The target is ferrous iron transport protein A, from bacteria.

Target sequence: MAESCKLSEVPVGRTCKVKELKVKELLKQRILDLGMVPNTEVYVLRRSPWGDPTAYLIRDTCIALRKEEGDKIIVTMN

Starting antibody Fv, with each chain numbered sequentially: VH: QVQLQESGPGLVAPSQSLSITCTVSGFSLTDVIINWVRQPPGKGLEWLGMIFENGIKVYNSALKSRLSISKDNSKSQVFLKMNSLHTDDTARYYCARTEYLPMDYWGQGTTLTVSS VL: DIVLTQSPASLSASVGETVTITCRASGNIDIYLAWYQQKQGKSPQLLVYSVSNLADGVPSRFSGSGSGTQYSLKINSLQPEDFGSYYCQHDYWTPTTFGGGTKLEIK

Co-folded model of the target and the binder:
Amino acid sequence: MAESCKLSEVPVGRTCKVKELKVKELLKQRILDLGMVPNTEVYVLRRSPWGDPTAYLIRDTCIALRKEEGDKIIVTMN
Amino acid sequence: QVQLQESGPGLVAPSQSLSITCTVSGFSLTDVIINWVRQPPGKGLEWLGMIFENGIKVYNSALKSRLSISKDNSKSQVFLKMNSLHTDDTARYYCARTEYLPMDYWGQGTTLTVSS
Amino acid sequence: DIVLTQSPASLSASVGETVTITCRASGNIDIYLAWYQQKQGKSPQLLVYSVSNLADGVPSRFSGSGSGTQYSLKINSLQPEDFGSYYCQHDYWTPTTFGGGTKLEIK
């Protein structure tokens, strides 16, 4: 039932949940420090006109991720 | 012509509340983020928070319990409220726009003095 | 929170000199670094975004560089109008923070 995709593919204004982190150790550490663990809800806030980077909201924290970083975070759309 | 202008009370007593208005022109608040930044006299810059195009707000966690940001898109106004003022809140308060670049346009700022 | 440490805190230089201001981040901030100039009594103005891109109207004597946790702003052929304070800023995640500033004074 749950469709999975890359975080970078989620449209602006939509919410998704983290399924899997395929990021390398350094970025993974920063992502986990922000609390972006499996089942964490992520909201896509805005994207630059060039499509990169994208601003995401996780709880009360906003983070900017480039497409190559977002491509390595697998999420489910509900 | 992109412009931002802050207006506030100037002088406020400790423990009271601050309300500052940022009035913008030359762009729509539905297209940009508005940031609030302050600068104590002779010191550096401190980011307070921001409000997104869609009204979502993000605050500096150190100040979140005392801050409220809101806007009225139709009046082209953004509001900063801060409760429980202390003398350490004395600073110049700026609003600044983020469209696609980091804070690319700033207001002139308005000075708040918190003094008994 | 990411802490940005600027050095030097103050700097005196003559017109025509080349100066370099550094910004060290307490964690990797990738490309999410900007530089602002603030002249005495004025609002900050964006100089550089995404490490090395000059904002519109900024003279080519300014250049930004760096990666990871180490970043620099270089001013070639210093002009009288360049004196003031300079701040680095990251916007990788909130809270976005500024460096402590570098005051550039003309000898």

All structures and effects on binding described here were computed, not measured.

The first mutant combined heavy I33K, F52G and Y100F and was a far poorer predicted binder than the starting design, its parent. It could not be placed reliably on the target. In the parent, heavy Ile33 and Phe52 lay against target Arg46, Phe52 also touched Leu45, and heavy Tyr100 met target Pro49. Putting a positive charge beside an arginine and removing a packing ring were both plausible causes.

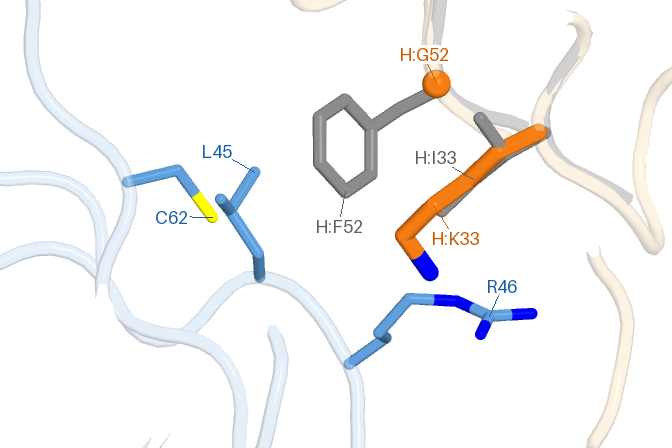
Heavy I33K and F52G laid onto the parent's pose near target Leu45, Arg46 and Cys62, with old side chains gray, new ones orange and target residues blue. Throughout, dashed lines are the polar contacts of just the one model drawn; some don't hold up in repeat predictions, and the text doesn't count them.

Heavy N54D with light Y92N and T94A also scored far below the parent, again with no dependable bound structure. Heavy Asn54 had hydrogen-bonded to target Tyr43, light Tyr92 had contacted target Arg30, Ile63 and Ala64, and the hydroxyl of light Thr94 had bonded to the backbone of target Cys62. With all three altered, the loss could not be assigned to one.

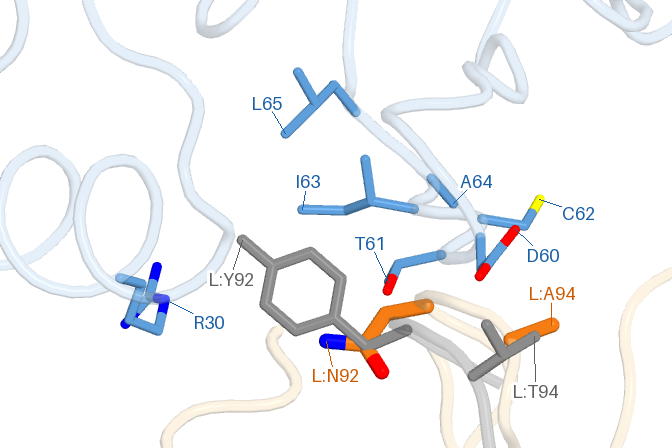
Light Y92N and T94A laid onto the parent's pose beside target Arg30 and Asp60 through Leu65.

Light Y32F improved predicted binding and became the new parent. The ring in CDR-L1 kept its contacts with target Pro53 and Ala64 and added one with Arg66. Since only a hydroxyl had been removed, this site probably favored a purely nonpolar ring.

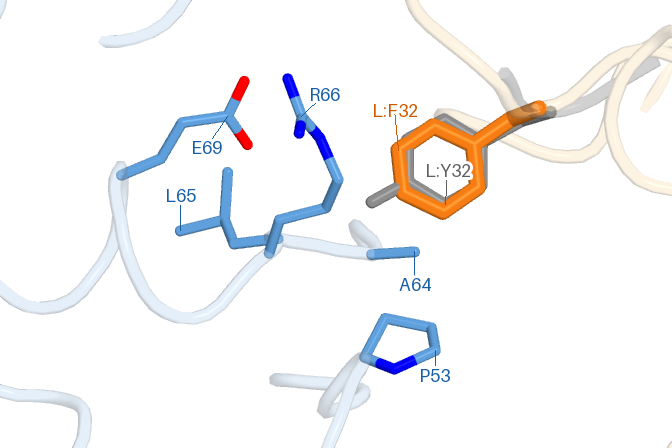
Light Y32F with target Pro53, Ala64, Leu65, Arg66 and Glu69.

With light T94V, predicted binding was greatly reduced, and no trustworthy pose emerged. Thr94, in CDR-L3, had rested on target Cys62 and hydrogen-bonded to its backbone through both main chain and side chain. Valine has nearly the same shape but a methyl in place of the hydroxyl, so the side-chain hydrogen bond was probably a key anchor.

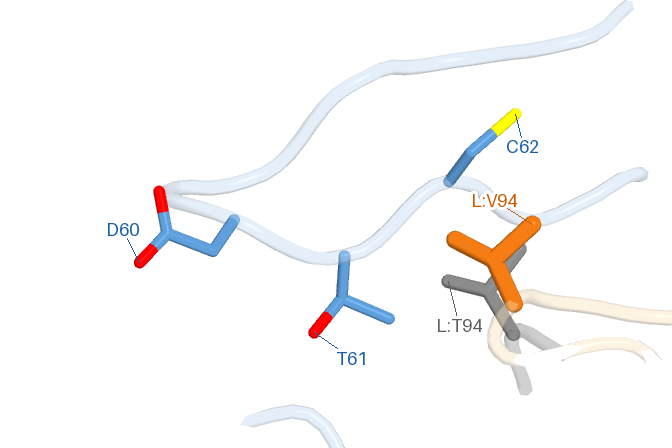
Light T94V with target Asp60, Thr61 and Cys62.

Light F32W scored below the parent. Tryptophan reached the same target residues as phenylalanine, Pro53, Ala64 and Arg66, but light Tyr92 no longer pressed against Ala64. The larger ring may have crowded its neighbor.

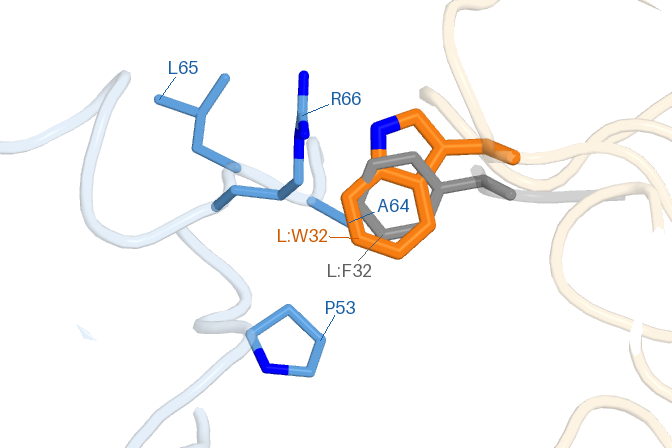
Light F32W with target Pro53, Ala64, Leu65 and Arg66.

Heavy I33L, E53G and V58I together gave a much poorer predicted binder whose position on the target was uncertain. Glycine removed the salt bridge from heavy Glu53 to target Arg46, and leucine reshaped another contact with that arginine. Heavy Val58 had only grazed target Leu57, Asp60 and Cys62. The salt bridge was a reasonable suspect, though it was not tested alone.

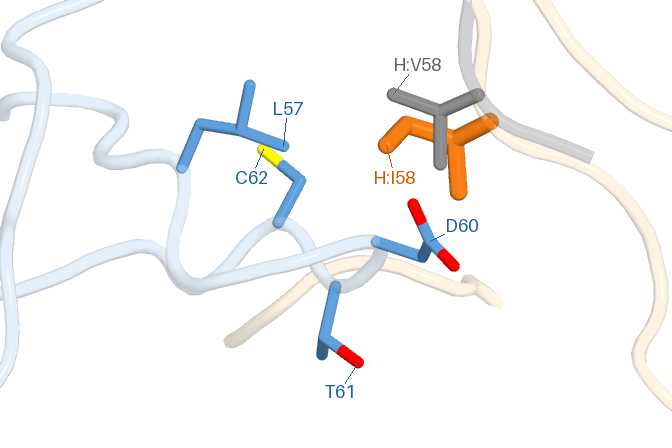
Heavy V58I laid onto the parent's pose near target Leu57, Asp60, Thr61 and Cys62.

Light D30Y, W93V and T94L scored far below the parent and yielded no convincing complex. Light Asp30 had formed a salt bridge with target Arg66, and light Trp93 had covered target Arg30, Leu34 and Ile63. Leucine at light 94 also lacked the hydroxyl, which, judging from T94V, could have been enough to explain the result.

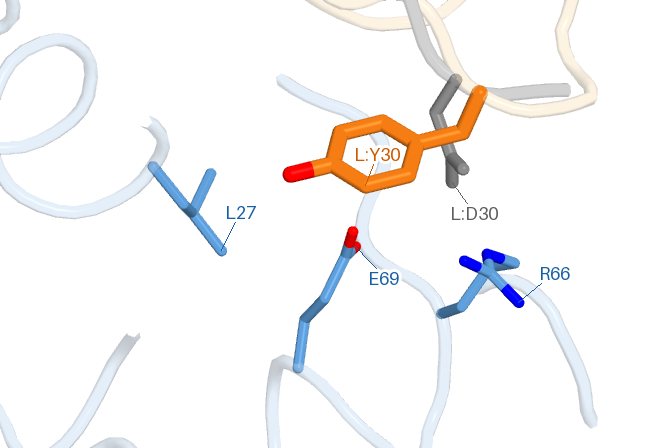
Light D30Y laid onto the parent's pose near target Leu27, Arg66 and Glu69.

The mutant carrying heavy N54R with light Y92L and W93I was a better predicted binder, and all three mutations were carried forward. Light Leu92 traded packing against target Ile63 and Ala64 for Leu34, while keeping its main-chain hydrogen bond to Ala64. Light Ile93 held on to target Leu34 and Ile63 and exchanged Arg30 for Thr61. Heavy Arg54 lost the hydrogen bond to target Tyr43 and merely brushed that area. Aliphatic side chains may have fitted the Leu34 and Ile63 patch better than bulky rings, but the gain belonged to the set.

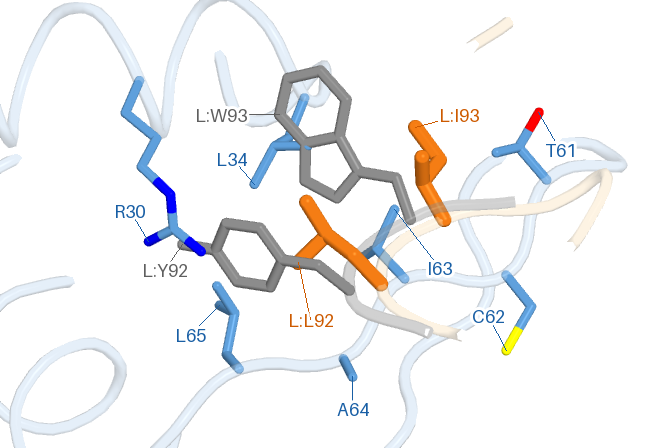
Light Y92L and W93I with target Arg30, Leu34 and Thr61 through Leu65.

Light I31V, F32Y and L92V reduced predicted binding. Val31 hardly reached target Arg66, which isoleucine had lain against, and Tyr32 lost its contact with that arginine too. Val92 kept the main-chain bond to target Ala64 but fell short of Leu34. Each mutation thinned the packing, and the losses may have added up.

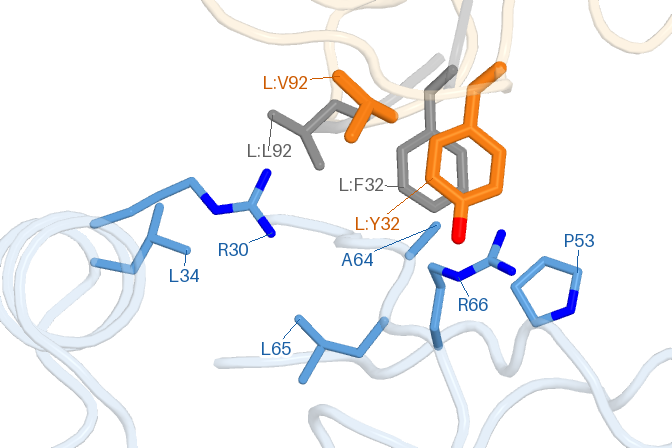
Light F32Y and L92V with target Arg30, Leu34, Pro53 and Ala64 through Arg66.

Heavy Y100G left predicted binding essentially unchanged, so the parent was kept. The CDR-H3 tyrosine had leaned on target Pro49 and Trp50, whereas glycine only skimmed that loop. Meanwhile heavy Glu53 gained packing against target Arg46, and light Phe32 against target Leu65. Either the ring contributed little or these gains offset its removal.

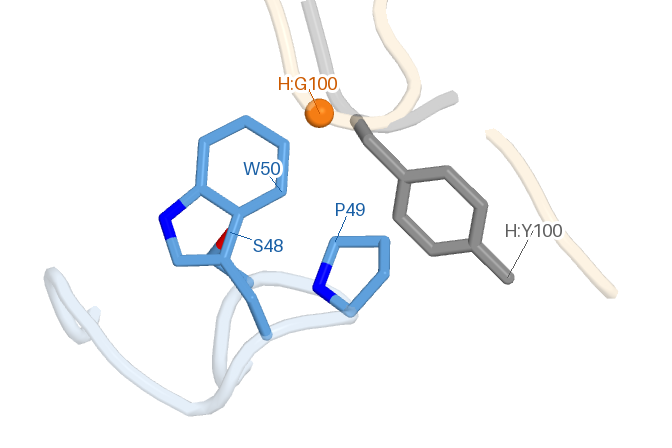
Heavy Y100G with target Ser48, Pro49 and Trp50.

Light F32Y, L92Y and T96S made a poorer predicted binder. Tyr32 again lacked the contact with target Arg66. Tyr92 hydrogen-bonded to target Arg30 and touched Ile63 but gave up Leu34, and neither residue at light 96 made a lasting contact. The added hydrogen bond was not enough to offset the other changes.

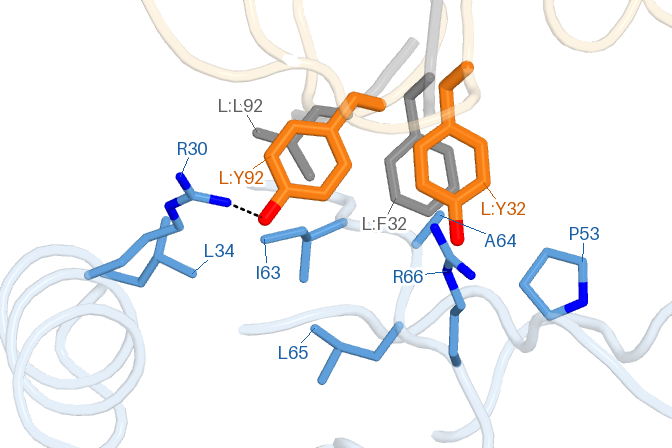
Light L92Y and F32Y with target Arg30, Leu34, Pro53 and Ile63 through Arg66.

Heavy R54K scored about level with the parent and was not adopted. Arginine had sat at the fringe of target Val12, Gly13 and Tyr43, and lysine made no persistent contact. This suggested that the light-chain mutations accompanying N54R had mattered more, although lysine did preserve the positive charge.

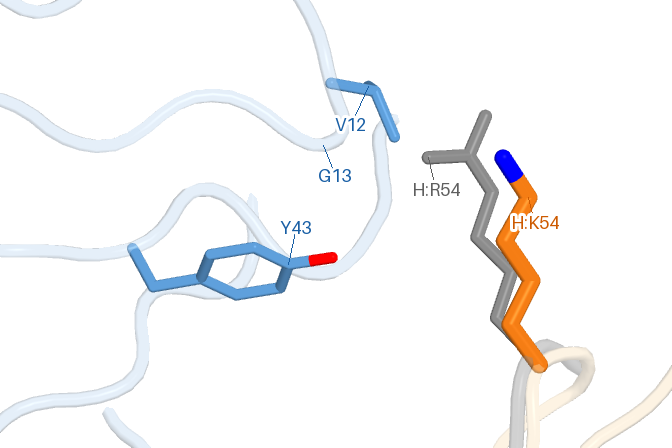
Heavy R54K with target Val12, Gly13 and Tyr43.

Predicted binding was reduced by heavy E99Q with light F32Y and I93Y. Heavy Gln99 retained the backbone hydrogen bond to target Arg46. Light Tyr93 still met target Leu34 and Ile63 but lost Thr61, and light Tyr32 once more missed target Arg66. The recurrence of F32Y in poorer mutants agreed with the earlier isolated preference for phenylalanine.

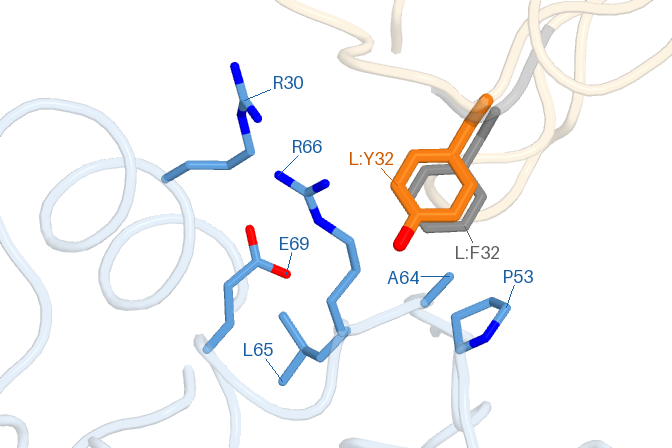
Light F32Y with target Arg30, Pro53, Ala64 through Arg66, and Glu69.

Heavy I33V, E99L and P102G scored above the parent and replaced it. Val33 still lay against target Arg46. Leu99 kept the backbone bond to Arg46 and added a nonpolar contact with target Pro49, while position 102 had no steady contact before or after. Elsewhere, heavy Glu53 packed against target Arg46, heavy Leu101 against target Pro53, and light Phe32 against target Leu65. Leucine suited a proline surface, and glycine may have let CDR-H3 settle closer, but their contributions were not separated.

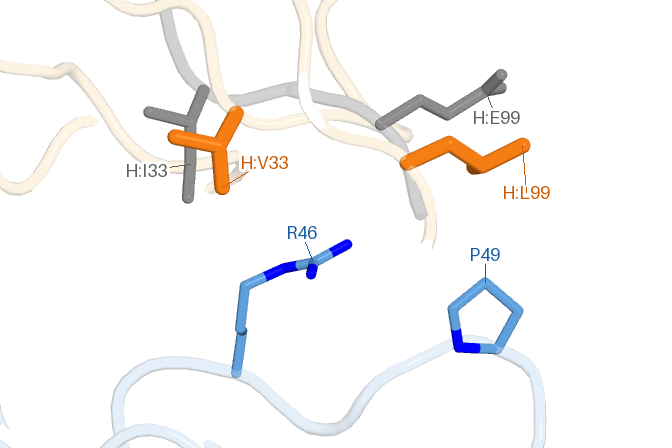
Heavy E99L and I33V with target Arg46 and Pro49.

Heavy E53Y and Y100W with light D30E sharply reduced predicted binding. Heavy Tyr53 lost both the salt bridge and the packing with target Arg46. Heavy Trp100 lay along target Arg46 through Pro49, where tyrosine had met Ser48 and Trp50. Light Glu30 added a salt bridge to target Arg30 and kept the one to Arg66, still near the like-charged Glu69. Heavy Leu99 also came off target Pro49, and light Phe32 off target Leu65. As with E53G, suspicion fell on the missing partner for Arg46.

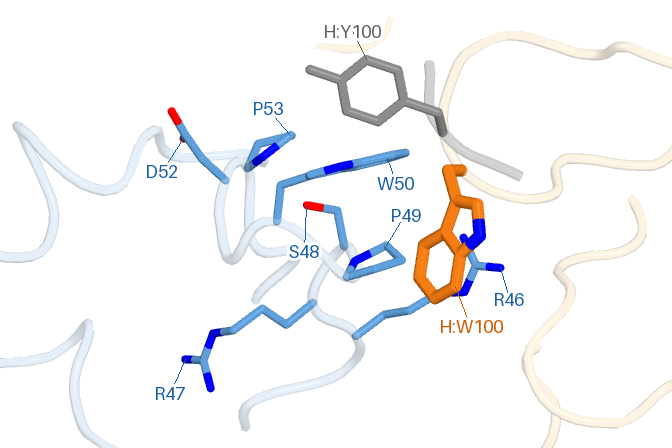
Heavy Y100W with target Arg46 through Trp50, Asp52 and Pro53.

Heavy F52I with light I31F and I93D was a far poorer predicted binder, with no well-defined pose. Heavy Phe52 had covered target Leu45 and Arg46, and light Ile31 had touched target Arg66. Aspartate at light 93 would have put a charge against target Leu34 and Ile63, a likely penalty, though the other mutations could have contributed.

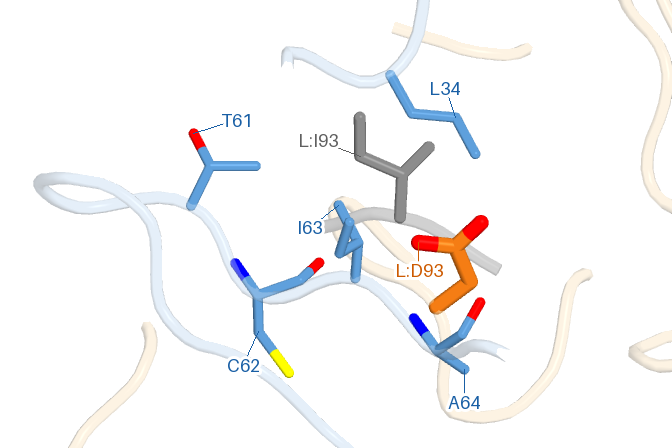
Light I93D laid onto the parent's pose near target Leu34 and Thr61 through Ala64.

Heavy F52L, L99V and Y100R scored far below the parent. Leu52 and Val99 kept their predecessors' contacts, and Arg100 still touched target Trp50, losing only Ser48. The contacts did not explain so large a drop.

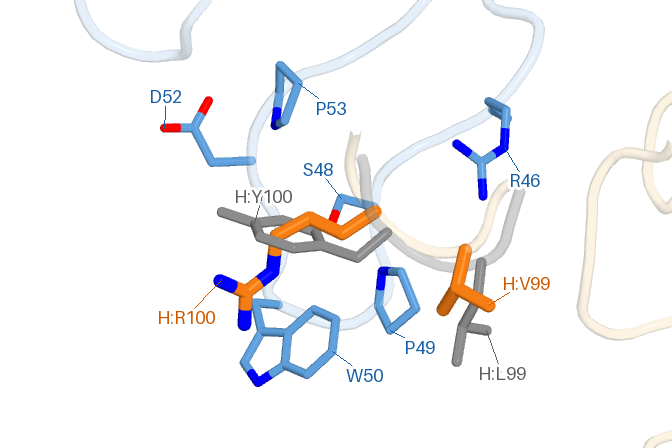
Heavy Y100R and L99V with target Arg46, Ser48, Pro49, Trp50, Asp52 and Pro53.

The best design therefore carried heavy I33V, N54R, E99L and P102G with light Y32F, Y92L and W93I. It was a far better predicted binder than the starting antibody, and its interface was modelled with confidence.

Final sequences: VH: QVQLQESGPGLVAPSQSLSITCTVSGFSLTDVVINWVRQPPGKGLEWLGMIFERGIKVYNSALKSRLSISKDNSKSQVFLKMNSLHTDDTARYYCARTLYLGMDYWGQGTTLTVSS VL: DIVLTQSPASLSASVGETVTITCRASGNIDIFLAWYQQKQGKSPQLLVYSVSNLADGVPSRFSGSGSGTQYSLKINSLQPEDFGSYYCQHDLITPTTFGGGTKLEIK

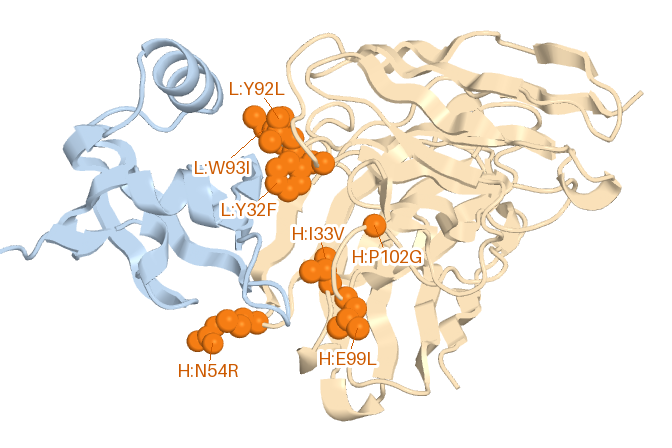
The whole final complex, with the target pale blue, the binder pale orange and side chains that differ from the start as orange spheres.

On the light chain, the predictions favored threonine at 94, bonded to the backbone of target Cys62, and phenylalanine at 32, against target Pro53, Ala64 and Leu65. These preferences had the firmest support, because they came from single mutations. Combined mutations pointed to leucine at 92 and isoleucine at 93 for the nonpolar patch around target Leu34 and Ile63, and to retaining light Asp30 and Ile31 beside target Arg66.

On the heavy chain, the predictions favored surrounding target Arg46 with an acid at 53, an aromatic ring at 52 and a branched nonpolar residue at 33, with leucine at 99 reaching target Pro49 and glycine at 102. Heavy 54 tolerated lysine and heavy 100 tolerated glycine. The changes to avoid were removing the hydroxyl at light 94, adding a hydroxyl or bulk to light Phe32 and, less certainly, putting a charge on the Leu34 patch or leaving target Arg46 without its salt bridge.